The starting design is a 78-residue minibinder with three helices, set against a DUF5615 domain-containing protein from Archaea.

Target: MSAKLLLDEMYTGFKEYFEILGWEVTTVHEEGLSGAEDKEIVKYAKKNNLLIVTQDQKPAELAELMEIPNVLISKRAIAELIDSEIRKKYQEE

Starting design: MSKRRRLNILKALAKRMRKALKNNDSKAQSKVIGDALDQAGNAKSDDDREAFMKMAIAMVITIAPMKVLRKPAGLANQ

Predicted complex (target, then binder):
Amino acid sequence: MSAKLLLDEMYTGFKEYFEILGWEVTTVHEEGLSGAEDKEIVKYAKKNNLLIVTQDQKPAELAELMEIPNVLISKRAIAELIDSEIRKKYQEE
Amino acid sequence: MSKRRRLNILKALAKRMRKALKNNDSKAQSKVIGDALDQAGNAKSDDDREAFMKMAIAMVITIAPMKVLRKPAGLANQ
């Protein structure tokens, strides 16, 4: 696991679990970005080589518009992965 | 279950996931996530259920297809 995670406010409660998995993790709160606009958060993540973990499509769209290399993990992507894993488990992969 | 036992189970799941990631073993990755979900489904307390659900979600996020770097037009491998 080579990237450092930046957890948005909705994922703050997951920090311990990502750390147990071996991720290096920080949060929007810990980086002093509480109340910052999504654009500021995304620019910060690019500058500091952080992978943003967010459920919100708005930061993902902003990253695309600003051509920022650290891409956000969206709710759709998470839902698709959970569906795929459930199918593998119950469809006798 | 006790907090210590729960943490030990979480650490064991994490170790299995790290090994599955190192080996690029997608079947093992799915199995570990499923086992975490089974722990949550069999949990007798809200604290246990929350912990194992959060671990399963964190593992799914860990194996999520990366929304890779958006490369500028004409700059391959940037």

Binder helix 3 supplies most of the interface, laying side chains along the target's F14, Y17, F18, L21 and W23 and reaching L81 and I82. Helix 1 covers the target's Y17, I20 and L21, while helix 2 adds polar links, from S30 to target E85 and from D38 to target K89. All structures and outcomes here come from computational prediction, evaluated at the interface, and none is measured. Each variant is built on, and compared with, the incumbent, the best design up to that point.

## Variant 1: S30R/K54G/R70K

S30R/K54G/R70K is expected to reduce affinity. In the incumbent, S30 hydrogen-bonds to target E85, K54 lies against target F14 and Y17, and R70 forms a salt bridge with target E64. The variant cannot be placed reliably, so its contacts are unknown. Glycine strips away the side chain covering the aromatic pair and may weaken helix 3, but any of the changes could contribute.

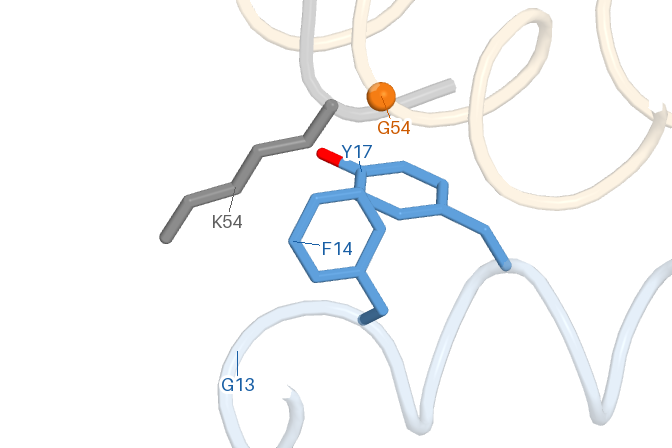
K54G near target G13, F14 and Y17, with the old side chain in gray, the new one in orange and target residues in blue. These views use one predicted model apiece and draw its polar contacts as dashes; the text counts only contacts that most of the models share.

## Variant 2: L10H/D38E/I57V

The predicted effect of L10H/D38E/I57V is strongly negative. The original residues touch target Y17, K89 and F14, respectively, and again the model finds no dependable placement for the variant. Histidine is more polar than leucine and valine is shorter than isoleucine, so lost hydrophobic contact is plausible, although the longer acid at 38 may also matter.

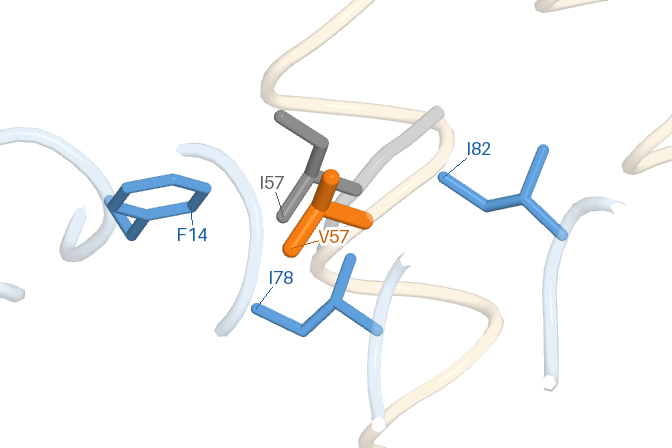
I57V with target F14, I78 and I82.

## Variant 3: A58V/T62A/P65I

A58V/T62A/P65I is expected to enhance affinity greatly, and the variant becomes the incumbent. V58 adds target F14 to the Y17 and F18 that alanine reached. A62 gives up threonine's hydrogen bond to target W23 but stays against the ring. Where proline made no consistent contact, I65 nestles among target L5, W23, L51 and V71.

The binder also shifts, bringing its L37 onto target I82 and its M55 and M59 off target L21. Fuller hydrophobic packing and the removal of a proline from the helix are likely reasons for the gain, though no single change is isolated.

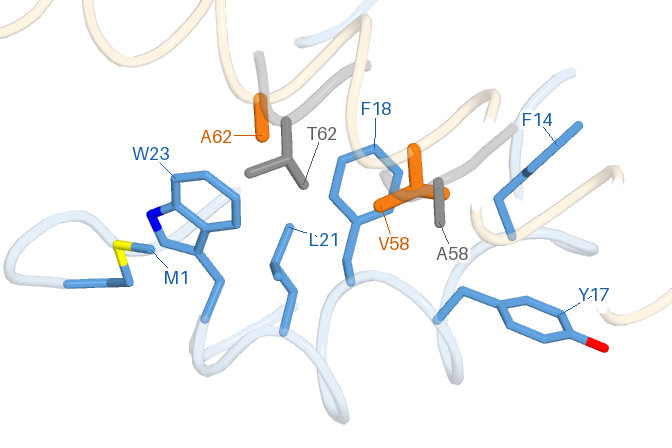
A58V and T62A with target F14, Y17, F18, L21 and W23.

## Variant 4: M55I/I61M/L69R

For M55I/I61M/L69R, the predicted effect is negative. I55 keeps target Y17 but loses I20, while M61 meets the same target residues as isoleucine did. R69 trades leucine's contact with target L51 for contacts with S2 and W23 and a hydrogen bond to the target's M1 backbone. The new bond may be poor compensation for the nonpolar contacts lost.

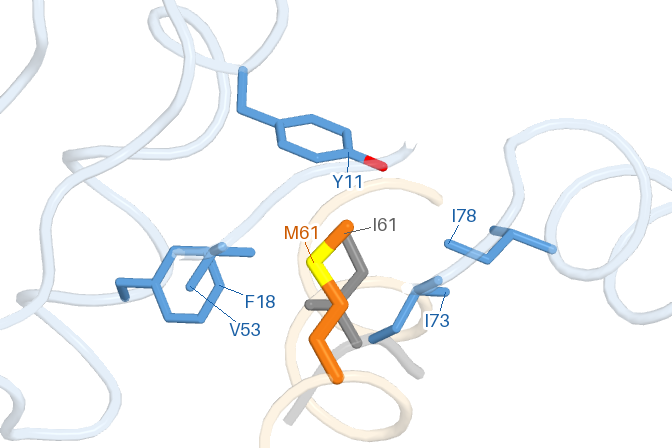
I61M with target Y11, F18, V53, I73 and I78.

## Variant 5: A51K

A51K is expected to leave affinity about the same, and the incumbent stays. Alanine rests against target Y17, whereas lysine only grazes it. Binder L7 and L10 lose contacts and V58 gains target L21, with no net effect, which suggests that position 51 is peripheral.

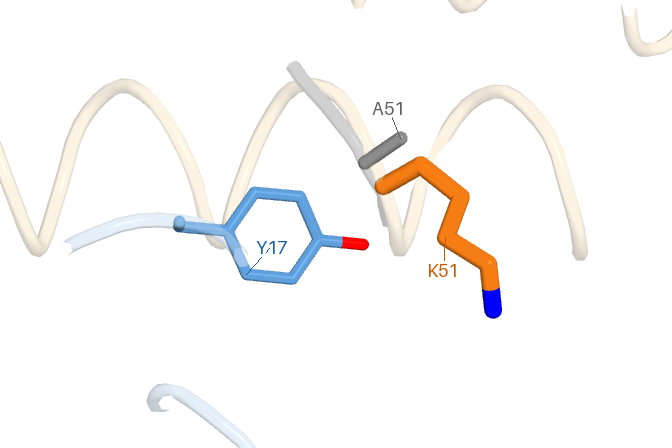
A51K beside target Y17.

## Variant 6: M55F

With M55F, the predicted effect is neutral, and the change is not kept. Phenylalanine retains methionine's contacts with target Y17 and I20 and extends to L21. The site evidently has room for a ring, but the added contact brings no clear benefit.

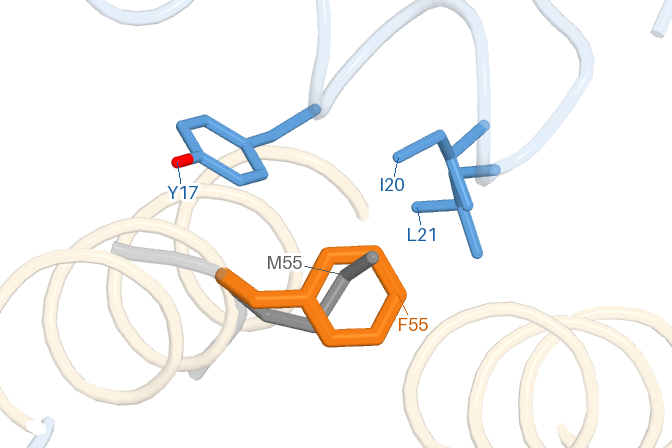
M55F with target Y17, I20 and L21.

## Variant 7: I65E

I65E is expected to reduce affinity sharply. Glutamate sits among the same target residues, L5, W23, L51 and V71, and even hydrogen-bonds to W23. The likely cost is burying a charge in a hydrophobic pocket, where that bond cannot replace the water a carboxylate gives up. As a lone change, it shows how much the chemistry at 65 matters in the model.

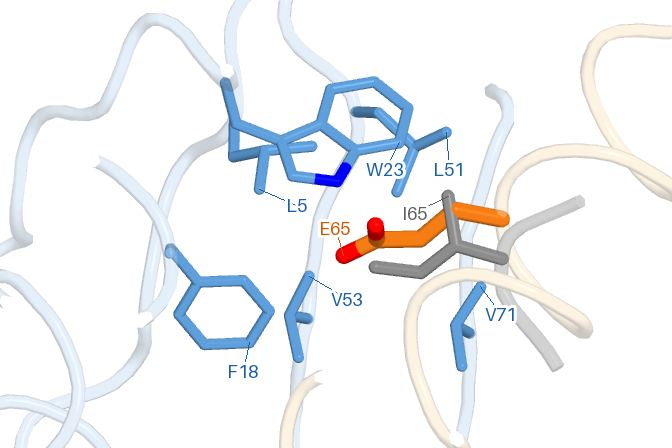
I65E among target L5, F18, W23, L51, V53 and V71.

## Variant 8: G41R

G41R makes no appreciable difference to predicted affinity and is dropped. Neither glycine nor arginine holds a lasting contact with the target, so this helix 2 position appears to lie outside the interface.

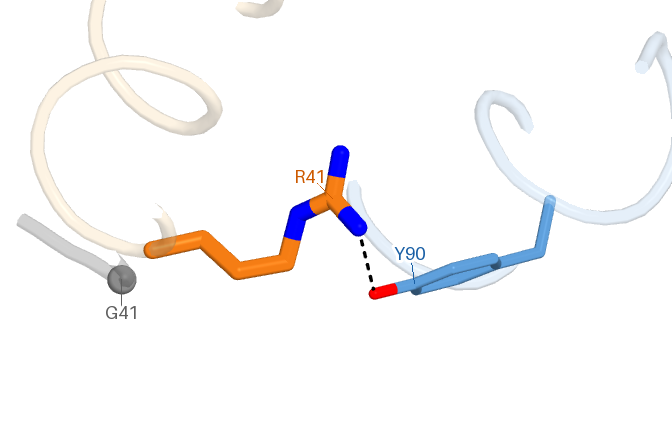
G41R with target Y90.

## Variant 9: D38L/A62L/A64I

D38L/A62L/A64I has a large negative predicted effect. Leucine at 38 forfeits the salt bridge to target K89. L62 spreads from target W23 to F18 and L21, and I64 from target V71 to I73 and L81. More contact therefore need not mean a better fit: the larger side chains may crowd helix 3 against the target, the lost charge pair may be costly, or both.

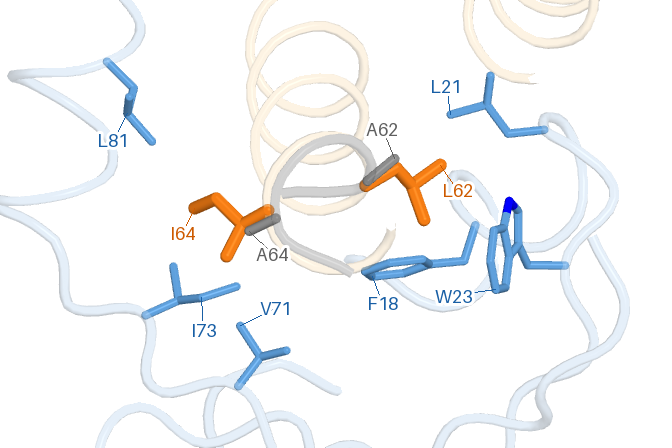
A62L and A64I with target F18, L21, W23, V71, I73 and L81.

## Variant 10: S30H

Affinity is expected to hold steady with S30H, which is not carried forward. Serine's hydrogen bond to target E85 disappears, and histidine forms nothing persistent in its place. That bond seems to contribute little, as is common where water competes for polar groups.

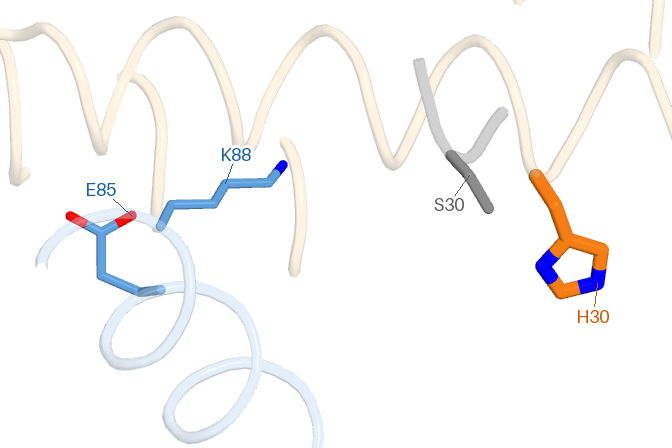
S30H near target E85 and K88.

## Variant 11: L7A/L10R/L21W

L7A/L10R/L21W is expected to reduce affinity. A7 no longer reaches target I20. R10 also loses I20, though it stays on target Y17 and forms a salt bridge with E16. At binder position 21, tryptophan meets the target's L21, where leucine met its M1. Thinner nonpolar cover over I20 or the bulk of tryptophan could outweigh the new salt bridge.

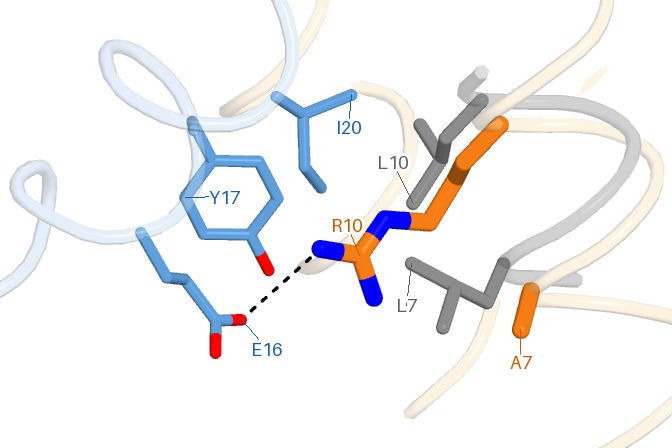
L10R and L7A with target E16, Y17 and I20.

## Variant 12: I57M

The predicted effect of I57M is positive, making this the new incumbent. Methionine keeps target F14 and I78, while isoleucine's contact with I82 drops away in this model. Nearby, binder I61 gains F14 and I78. The flexible, unbranched side chain may let its neighbor settle more closely into the hydrophobic surface.

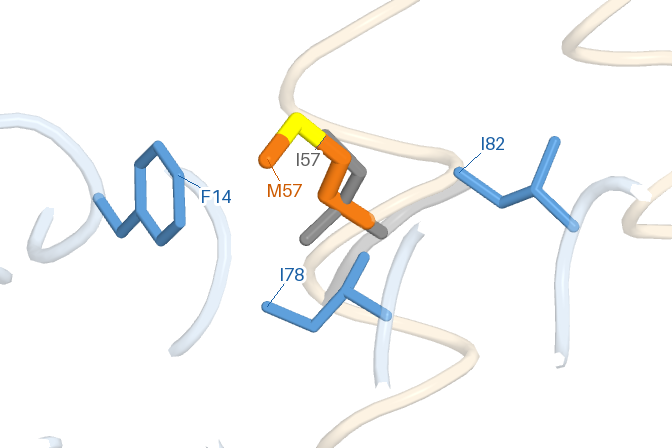
I57M with target F14, I78 and I82.

## Variant 13: S30Y/M57I/A62G

S30Y/M57I/A62G is expected to reduce affinity. Position 30 merely brushes the target either way, at E85 before and S84 after. I57 keeps target F14 but loses I78, and binder I61 comes off F14. G62 has almost none of alanine's contact with target W23. Undoing the favorable methionine probably accounts for some of the loss, and glycine may add to it by loosening the helix.

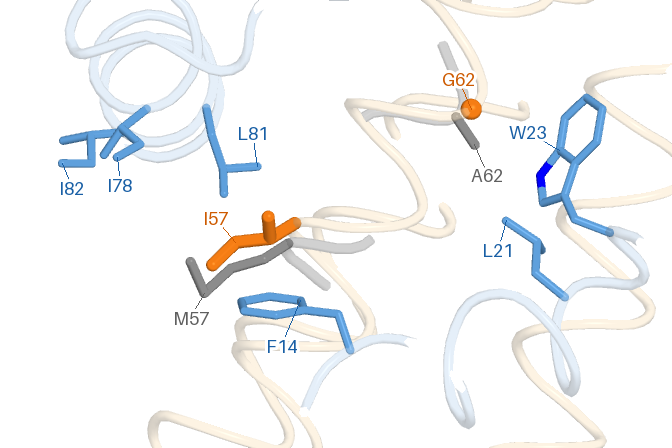
M57I and A62G with target F14, L21, W23, I78, L81 and I82.

## Variant 14: A51K/K54F/P72R

A51K/K54F/P72R is expected to enhance affinity, and all three changes pass into the incumbent. K51 again only skims target Y17. F54 lies against target F14 and Y17 as lysine did, but offers them an uncharged aromatic ring. Proline at 72 had no stable partner, whereas arginine hydrogen-bonds to the target's E67 backbone and leans on P69. Since A51K alone was neutral on an earlier incumbent, the gain probably comes from F54, R72 or both.

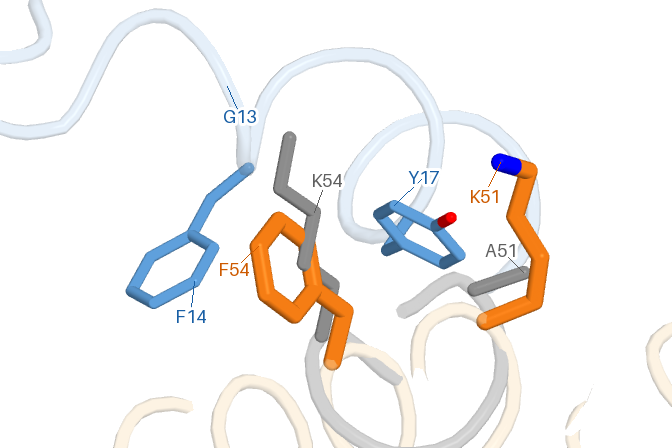
K54F and A51K with target G13, F14 and Y17.

## Variant 15: D35T

For D35T, the predicted effect is negligible, so aspartate stays. Neither side chain engages the target consistently, and removing the charge appears to matter little here.

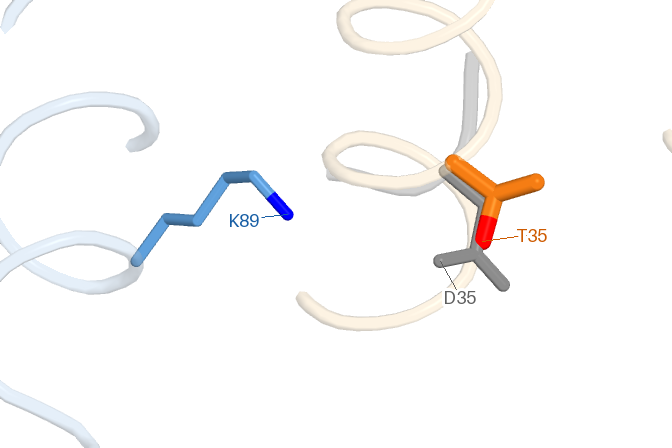
D35T with target K89.

## Variant 16: V60I

V60I is expected to leave affinity essentially unchanged and is set aside. Both residues rest against target L81 and I82. Valine seems to cover this patch adequately, and the extra carbon finds no new partner.

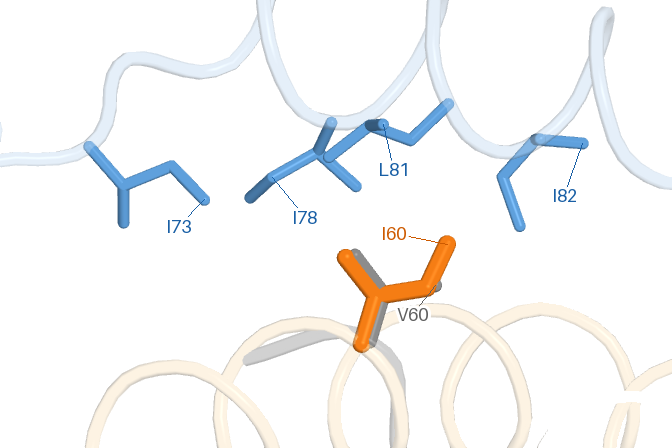
V60I with target I73, I78, L81 and I82.

## Variant 17: K11L

The predicted effect of K11L is neutral, and lysine is retained. Leucine makes fuller contact with target I20, which lysine scarcely reaches. However, binder M55 moves from I20 to target L21, and binder A14 and M57 each lose a partner. Contact seems to be redistributed more than increased.

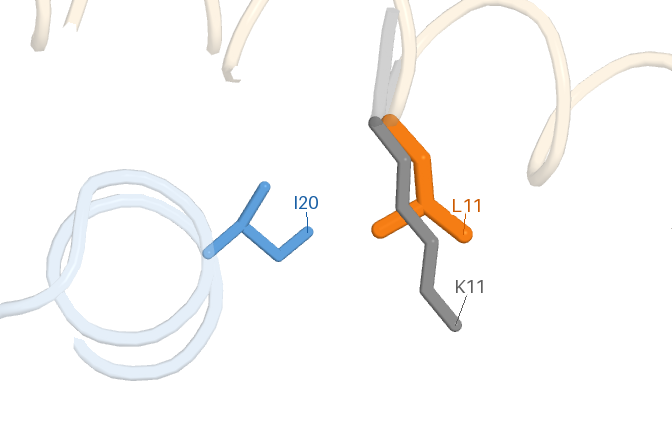
K11L beside target I20.

## Variant 18: L7E/K51M/M55P

L7E/K51M/M55P is expected to reduce affinity, so the incumbent stands. E7 loses leucine's faint contact with target I20, and M51 is as marginal to Y17 as lysine was. P55 keeps target Y17 but loses I20. Proline, which cannot donate a backbone hydrogen bond, may distort helix 3, although its effect is not separated from the others.

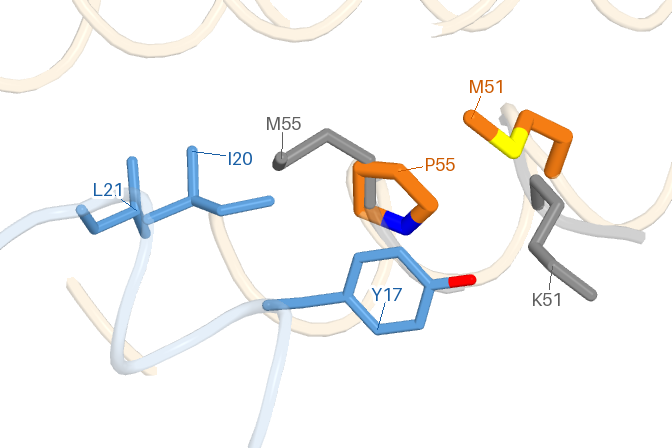
M55P and K51M with target Y17, I20 and L21.

## The final design

The best design overall is variant 14, which carries A51K/K54F/I57M/A58V/T62A/P65I/P72R relative to the start. Its interface is modelled with confidence, and it is expected to have much higher affinity than the starting design.

Final design: MSKRRRLNILKALAKRMRKALKNNDSKAQSKVIGDALDQAGNAKSDDDREKFMFMAMVMVIAIAIMKVLRKRAGLANQ

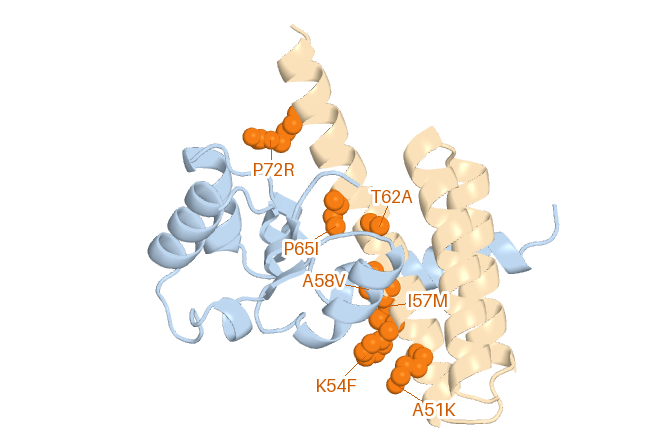
The whole final complex, with the target in pale blue, the binder in pale orange and the side chains that differ from the start as orange spheres.

## What the target wants

The predictions favor a continuous hydrophobic face on binder helix 3. In the best design, F54 and V58 cover target F14 and Y17, while M57 and I61 span F14 and I78, with methionine preferred to isoleucine at 57. Position 65 has the clearest requirement, a nonpolar side chain such as isoleucine for the pocket of target L5, W23, L51 and V71. Methionine or phenylalanine suits 55, and valine or isoleucine suits 60. Alanine at 62 and 64 and leucine at 69 look worth keeping, although their replacements come only in combinations.

Around this face, the favored design has helix 1 over target I20 and L21, D38 paired with target K89, and R72 reaching the target's E67 backbone. Binder positions 11, 30, 35, 41 and 51 tolerate the single changes tried, without predicted gain. The main thing to avoid is a buried charge at 65. With less certainty, the predictions also disfavor glycine or proline in the contacting stretch of helix 3, extra bulk at 62 and 64, and trading nonpolar contacts for polar ones.